# Designing a minibinder for bacterial arsenate reductase

The target is a bacterial arsenate reductase (glutaredoxin).

Target sequence: MTRIVLYHNPRCSKSRRALELLREGGYDIQVREYLKEPLSQGELEILIQKLGIVPNKLIRTTEVIFKKLEIGNVQDLSKERCVELLVEHPELLERPILETEEKACVGRPPELILDILG

Starting binder sequence: SLPASERDLEALQQALEEDELEAAKRVARRVARRYRSLFRNRKIIRAMDKLMELIRRGAPEDEFMSNVAQLILLLLEEKAAQ

Predicted complex (target, then binder):
Amino acid sequence: MTRIVLYHNPRCSKSRRALELLREGGYDIQVREYLKEPLSQGELEILIQKLGIVPNKLIRTTEVIFKKLEIGNVQDLSKERCVELLVEHPELLERPILETEEKACVGRPPELILDILG
Amino acid sequence: SLPASERDLEALQQALEEDELEAAKRVARRVARRYRSLFRNRKIIRAMDKLMELIRRGAPEDEFMSNVAQLILLLLEEKAAQ
Repeated sequence: MTRIVLYHNPRCSKSRRALELLREGGYDIQVREYLKEPLSQGELEILIQKLGIVPNKLIRTTEVIFKKLEIGNVQDLSKERCVELLVEHPELLERPILETEEKACVGRPPELILDILG
Repeated sequence: SLPASERDLEALQQALEEDELEAAKRVARRVARRYRSLFRNRKIIRAMDKLMELIRRGAPEDEFMSNVAQLILLLLEEKAAQ
């Protein structure tokens, strides 16, 4: 049985839909509420590698804290700076994210998480 | 007046956190309708007008929600200055 983790925010409608899809499909999932149990630098680095995306794509620019930080153009941020921001401000993490042993994806739209299950 | 303003601010924050675009549009319209003439802070007025423009042209969700976050920040700063 493949171990899978859903990085979840229960207040987010897309994150709730992703969890619903996983439960309807009968998957044995670990739910990680990353706002209560934030990801470490090491966990983020592994996750970014599995996602295979530019790290700045994980930064939610629609958060009030992002505006308060006055970062400007998120595209100018190094991978290291993105990880630092996500460690310090977990609310900036894009959600939901599904992670398996070998792959990960951002569930926007939520149904995309099914593409890496298999 | 003041309690209604706080309730509207909370509704806007909730819509943003929940990724609820239509709720965010509805609350933004209500805030602009009720309060635009009551604020003297030009940044807040411009932020409200920007949101109304984005609604009119059917802007992409991320662009609209980013500007909702900006309005929330300005409203919180105005509240703190009082």

All structures and binding effects described here are computed predictions, not experimental findings.

## Helix 1, the adjoining loop and their surroundings

Step 1 introduces L16R and E20L into the binder. L16, in helix 1, grazes target R60, T62 and V64, while E20, in the following loop, grazes target S13 and R16. With the starting design as the baseline, the pair sharply lowers predicted affinity. The variant cannot be placed reliably on the target. Adding a positive charge and removing a negative one may both be unwelcome near these target arginines.

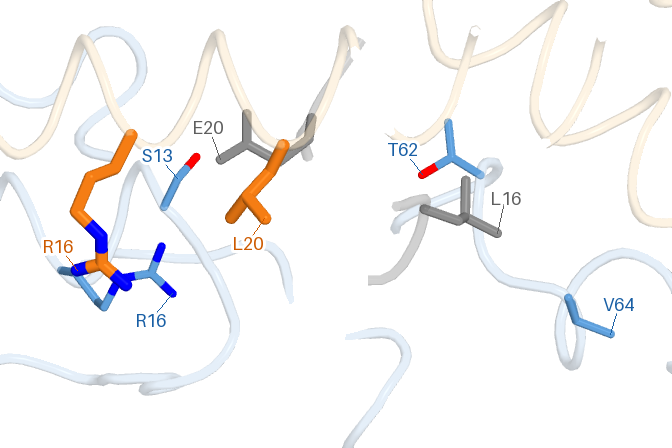
L16R and E20L overlaid on the earlier pose near target S13, R16, T62 and V64, with old side chains gray, new ones orange and target residues blue. Each close-up shows one of several predicted models, with close polar atoms joined by dashes; the text goes by what most predictions agree on, which may be fewer bonds.

Step 2 makes S37R in helix 2 and P60D in a loop, where neither original residue keeps contact with the target. Bearing these substitutions, the binder is predicted to bind with about the same strength. The new side chains also stay clear of the target, although binder D19 gains a backbone hydrogen bond to target K14. The starting design is retained.

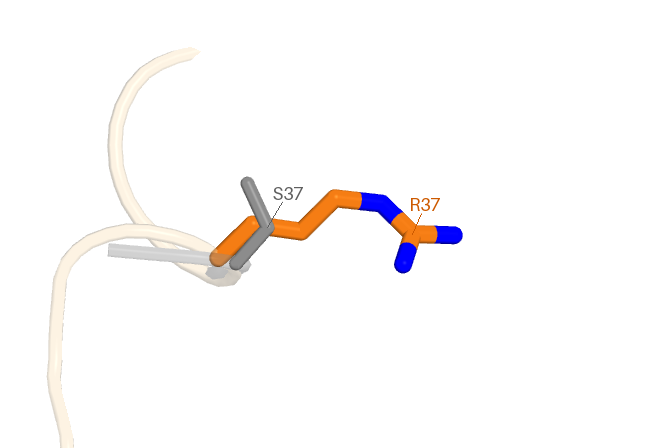
S37R, with no target residue near enough to draw.

Step 3 combines E18D, D19L and M65Q. Binder E18 makes backbone hydrogen bonds with target S13, D19 rests against target C12 and forms salt bridges with target R60 and R108, and M65 lies against target T62. In this variant, predicted recognition of the target is far poorer. No dependable pose emerges. Leucine cannot replace the charge pairing of D19, a plausible cause, though the other mutations may contribute.

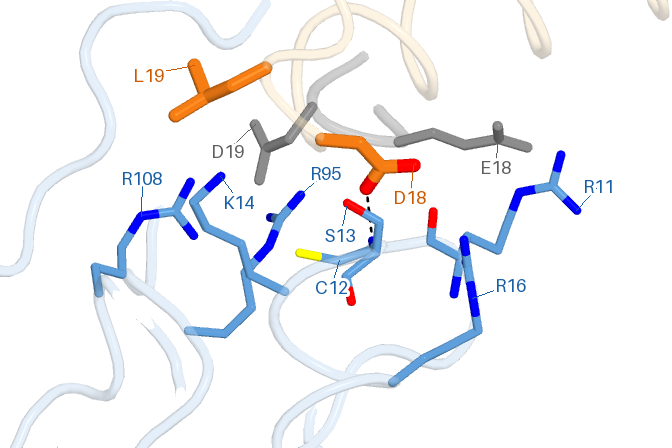
E18D and D19L among target R11, C12, S13, K14, R16, R95 and R108.

Step 4 pairs E18M with A69G, changing the residue bonded to target S13 and a helix 4 alanine that sits against target V64 and K67. The variant is predicted to be a weaker binder than the best design so far. M18 preserves the backbone bonds, but G69 only brushes target T62, V64 and K67. Glycine removes a packing methyl group and tends to loosen helices, which could explain the loss, as could removing the charge of E18.

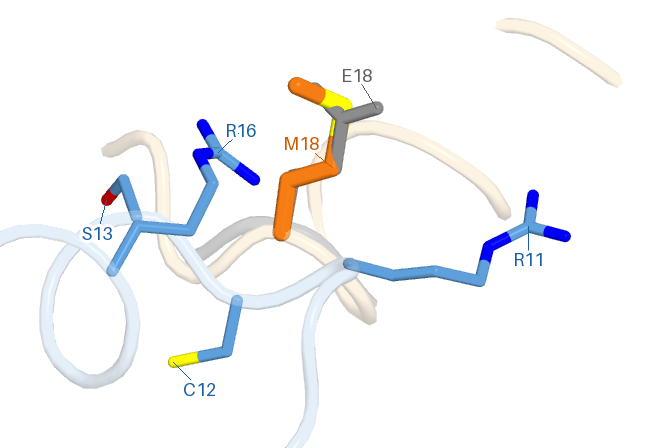
E18M beside target R11, C12, S13 and R16.

Step 5 makes L12I, A23T and P60S, at binder positions with no lasting target contact. After these mutations, the binder is expected to show a gain in affinity, and all three are carried forward. None of the new residues engages the target. Binder D19 acquires the backbone bond to target K14, but that also appeared in step 2 without benefit, so the contacts do not explain the gain.

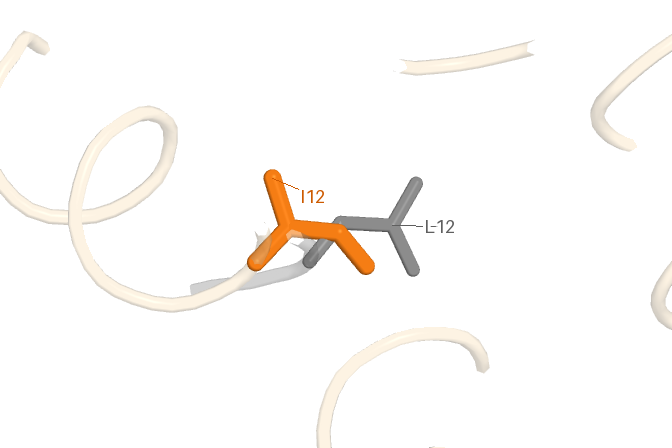
L12I, with no target residue within drawing range.

Step 6 introduces Q14V, E17W and E18Y in helix 1. Binder Q14 makes no regular contact. E17 lies along target R11 in a salt bridge, with a hydrogen bond to target N9 and a backbone bond to target R95. E18 now adds close contact with target S13 and a salt bridge with target R16 to its backbone bonds. Against the best design so far, the mutations greatly lower predicted affinity. The pose is uncertain, probably because bulky aromatic rings replace carboxylates that paired with arginines.

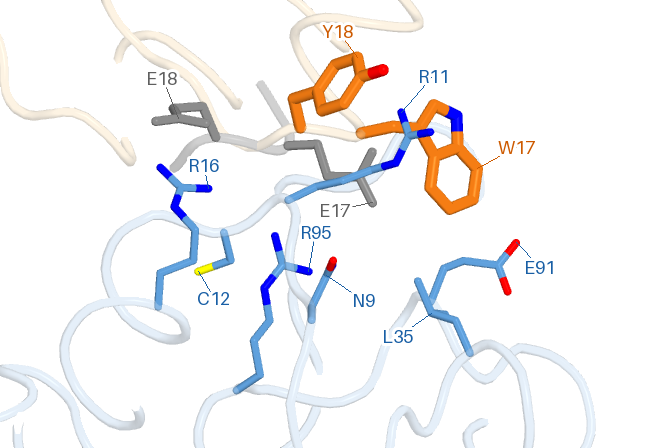
E17W and E18Y near target N9, R11, C12, R16 and R95.

Step 7 tries E20D along with the reversions T23A and S60P. Of the outgoing residues, only E20 reaches the target, lightly touching its S13. Bearing these substitutions, the binder is predicted to bind less strongly. The shorter D20 loses that touch, but part of step 5 is also undone, so the cause cannot be assigned.

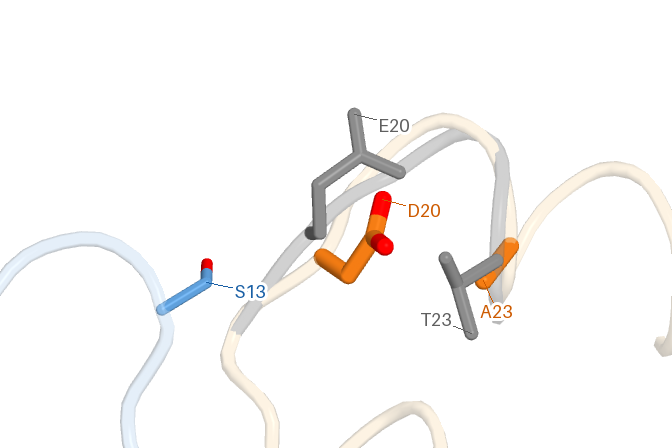
E20D and T23A, shown with target S13.

Step 8 changes the binder loop with D19E and E20T. D19 contacts target C12, K14, R60 and R108, and E20 skims target S13. Modelled recognition of the target is poorer than in the best design so far. E19 keeps the salt bridges but loses the contact with target C12 and the backbone bond to target K14, while T20 falls out of contact. Charge alone seems insufficient here, and the shorter aspartate may fit better at position 19.

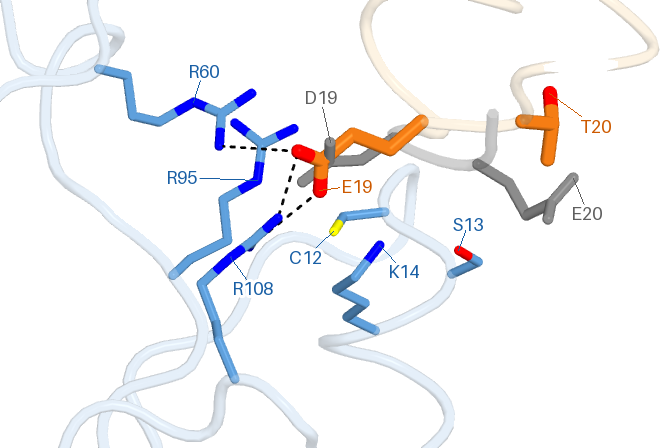
D19E and E20T near target C12, S13, K14, R60, R95 and R108.

## Helix 4 and the glutamates of helix 1

Step 9 makes Q14R, at a binder position away from the target, and Q70M, where the helix 4 glutamine just reaches target K67. This variant is predicted to be a stronger binder, and both mutations are kept. Binder R14 still has no stable contact, whereas M70 settles against target K67. Methionine can cover the hydrocarbon stem of a lysine, which makes it the likelier contributor, though it is not tested alone.

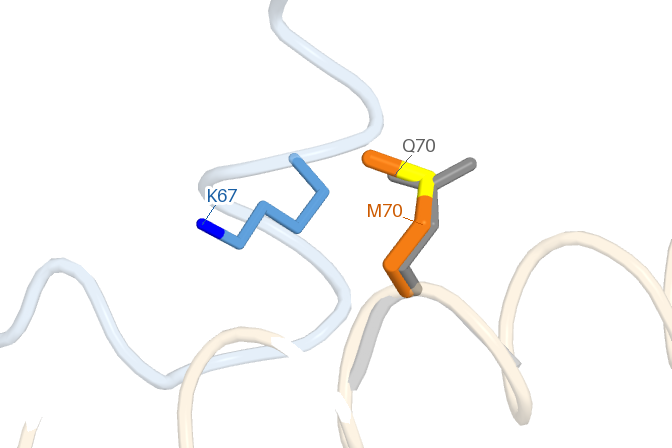
Q70M beside target K67.

Step 10 makes two conservative mutations, E17Q and E18D, in the glutamates that pair with target R11 and R16, respectively. The binder is expected to show a large loss in affinity. Q17 keeps its contact with target R11 and its backbone bond to target R95, but a hydrogen bond replaces the salt bridge. D18 pairs with target R11, abandoning target S13 and R16, and binder D19 loses its bond to target K14. Both charge and side-chain length appear to matter in this segment.

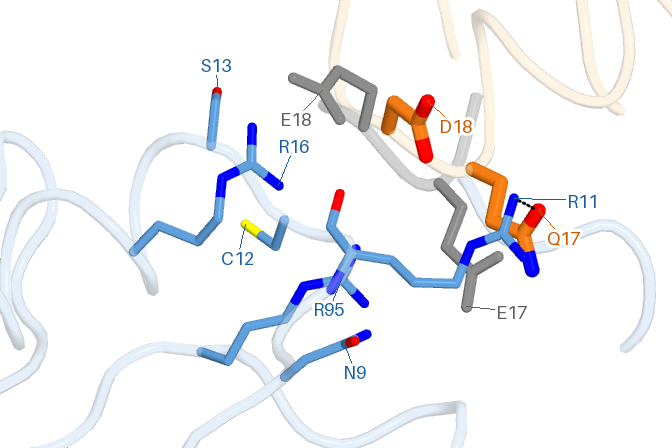
E17Q and E18D among target N9, R11, C12, S13, R16 and R95.

Step 11 combines E17F with E61S. Binder E17 forms a salt bridge with target R11, and E61, in helix 4, forms one with target K14. With the best design so far as the baseline, the pair lowers predicted affinity steeply. No trustworthy complex results, plausibly because neither replacement can balance a positive charge.

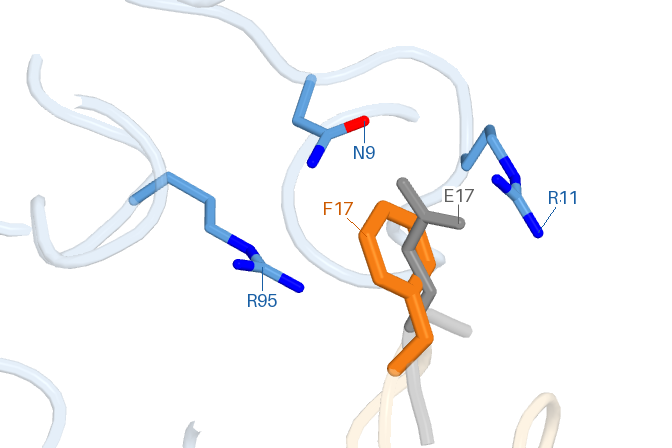
E17F near target N9, R11 and R95.

Step 12 introduces E61K and M65Q, replacing the binder's partners for target K14 and T62. Bearing these substitutions, the binder is predicted to bind much less strongly. Its placement is unresolved. A lysine facing target K14 would turn attraction into repulsion, and glutamine offers target T62 a less hydrophobic surface.

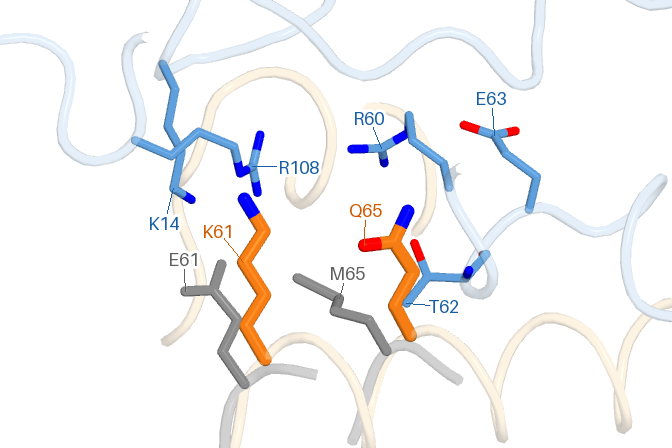
E61K and M65Q overlaid on the earlier pose near target K14, R60, T62, E63 and R108.

Step 13 makes E18Q, D62L and S66T. Binder E18 engages target S13 and R16, D62 brushes target T62, and S66 hydrogen-bonds to target K67. Predicted recognition is far poorer than in the best design so far. No reliable pose is found. Glutamine has the length of glutamate but cannot form the salt bridge with target R16, although the helix 4 mutations may share responsibility.

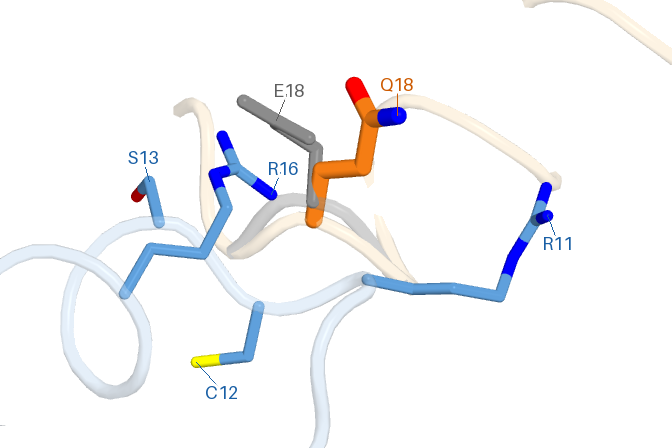
E18Q beside target R11, C12, S13 and R16.

Step 14 pairs E18P with E20D, altering the binder's backbone-bonding partner for target S13 and the loop residue that skims that serine. The variant is predicted to be a much weaker binder. It has no well-defined position on the target. Proline lacks both a charge and an amide hydrogen, and it may distort the backbone that meets target S13.

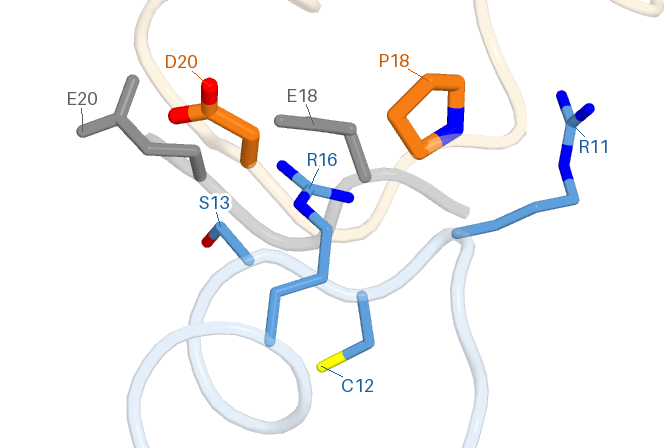
E18P and E20D near target R11, C12, S13 and R16.

Step 15 tries E17D and A69W. Binder E17 extends along target R11, while A69 fits against target V64 and K67. After these mutations, a large loss in affinity is expected. The modelled complex is too uncertain to show contacts. Aspartate may be too short to reproduce the reach of E17, and tryptophan may crowd a space suited to a methyl group.

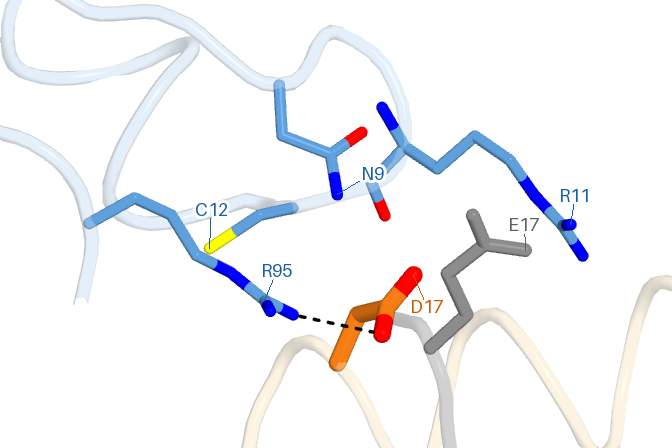
E17D near target N9, R11, C12 and R95.

## The surface around target V64 and the outlying positions

Step 16 combines L16N, L38R and L73F. Binder L16 grazes target T62 and V64, L38 lies outside the interface, and L73 rests against target V64, K67 and K68. Relative to the best design so far, the mutations sharply lower predicted affinity. F73 keeps the same partners, N16 hydrogen-bonds to the backbone of target T62, and R38 stays out of contact. Binder S66 and A69 also gain contacts, but E18 loses its packing against target S13 and its salt bridge with target R16. The binder may have shifted at the expense of helix 1.

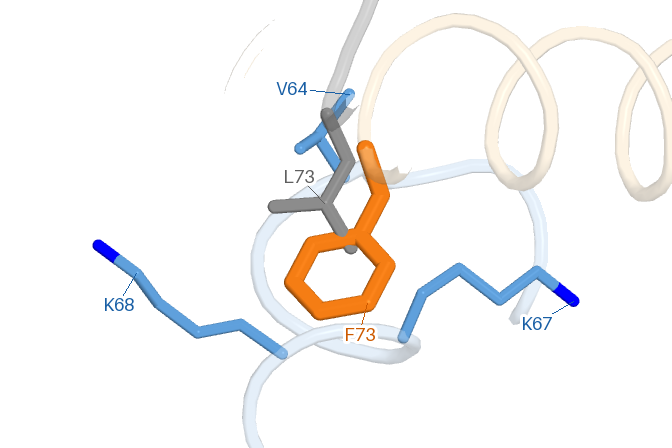
L73F beside target V64, K67 and K68.

Step 17 introduces E17Y, E61L and A69H. The outgoing glutamates pair with target R11 and K14, and the alanine contacts target V64 and K67. Bearing these substitutions, the binder is predicted to bind far less strongly. No convincing pose is obtained. Lost charge pairing and added bulk at position 69 are both reasonable explanations.

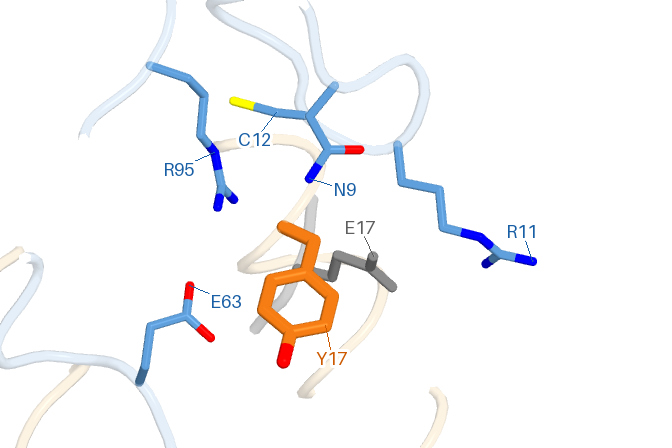
E17Y overlaid on the earlier pose near target N9, R11, C12, E63 and R95.

Step 18 makes A4M near the binder's N terminus and K25Q in helix 2, neither at a position in regular contact with the target. Predicted recognition is improved over the best design so far, and both mutations are carried forward. The new residues also remain off the interface, so direct contacts do not account for the improvement.

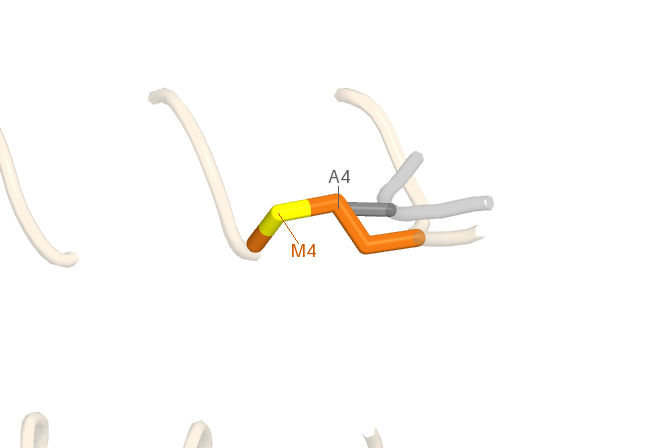
A4M, with no target residue close enough to show.

Step 19 pairs E18I with A69E. Binder E18 now makes backbone bonds with target R11 as well as S13, alongside its salt bridge with target R16, and A69 still sits against target V64 and K67. The variant is predicted to be a far weaker binder, so the step 18 design stands. The pose is again unreliable. Isoleucine forfeits the salt bridge, and glutamate brings bulk and charge next to the nonpolar target V64.

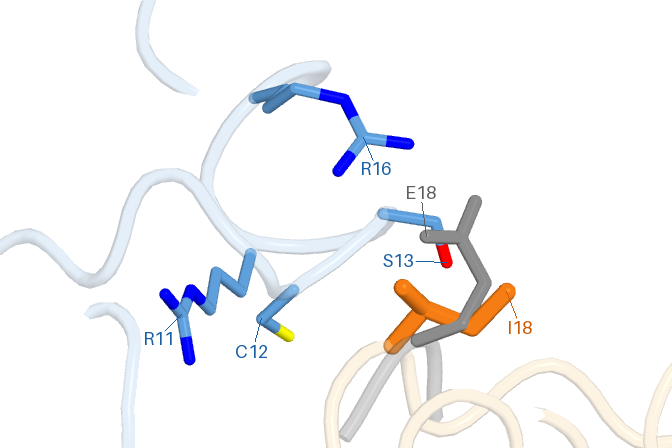
E18I overlaid on the earlier pose near target R11, C12, S13 and R16.

## What the target wants from a binder

The best design overall carries A4M, L12I, Q14R, A23T, K25Q, P60S and Q70M. It has a confidently modelled interface and is predicted to bind far better than the starting design.

Final binder sequence: SLPMSERDLEAIQRALEEDELETAQRVARRVARRYRSLFRNRKIIRAMDKLMELIRRGASEDEFMSNVAMLILLLLEEKAAQ

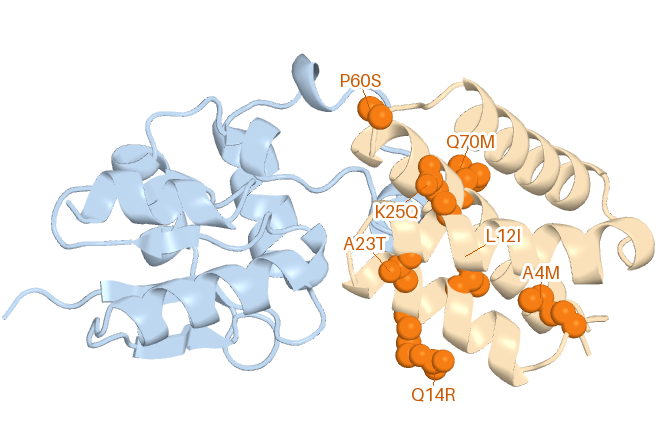
The final complex, with the target pale blue, the binder pale orange and side chains that differ from the start as orange spheres.

The predictions favor acidic side chains against the target's basic surface. Binder E17 pairs with target R11, E18 with target R16, D19 with target R60 and R108, and E61 with target K14 and, in the final model, R108. Backbone hydrogen bonds involving binder positions 17 to 19 reinforce this arrangement. Length seems to count too, with glutamate preferred at 17 and 18 and aspartate at 19.

Along helix 4, the predictions favor a mostly nonpolar face: M65 against target T62, a small A69 against target V64 and K67, M70 along target K67, I72 against target V64, and L73 against target V64, K67 and K68. Binder S66 adds a hydrogen bond to target K67.

The predictions disfavor neutralizing, reversing or resizing the acidic residues, and replacing A69 with glycine or a larger side chain. Because mutations are always tested in groups, these preferences are inferences. The predicted gains all come from steps that leave the main contacts intact while changing the edge of the interface or positions beyond it.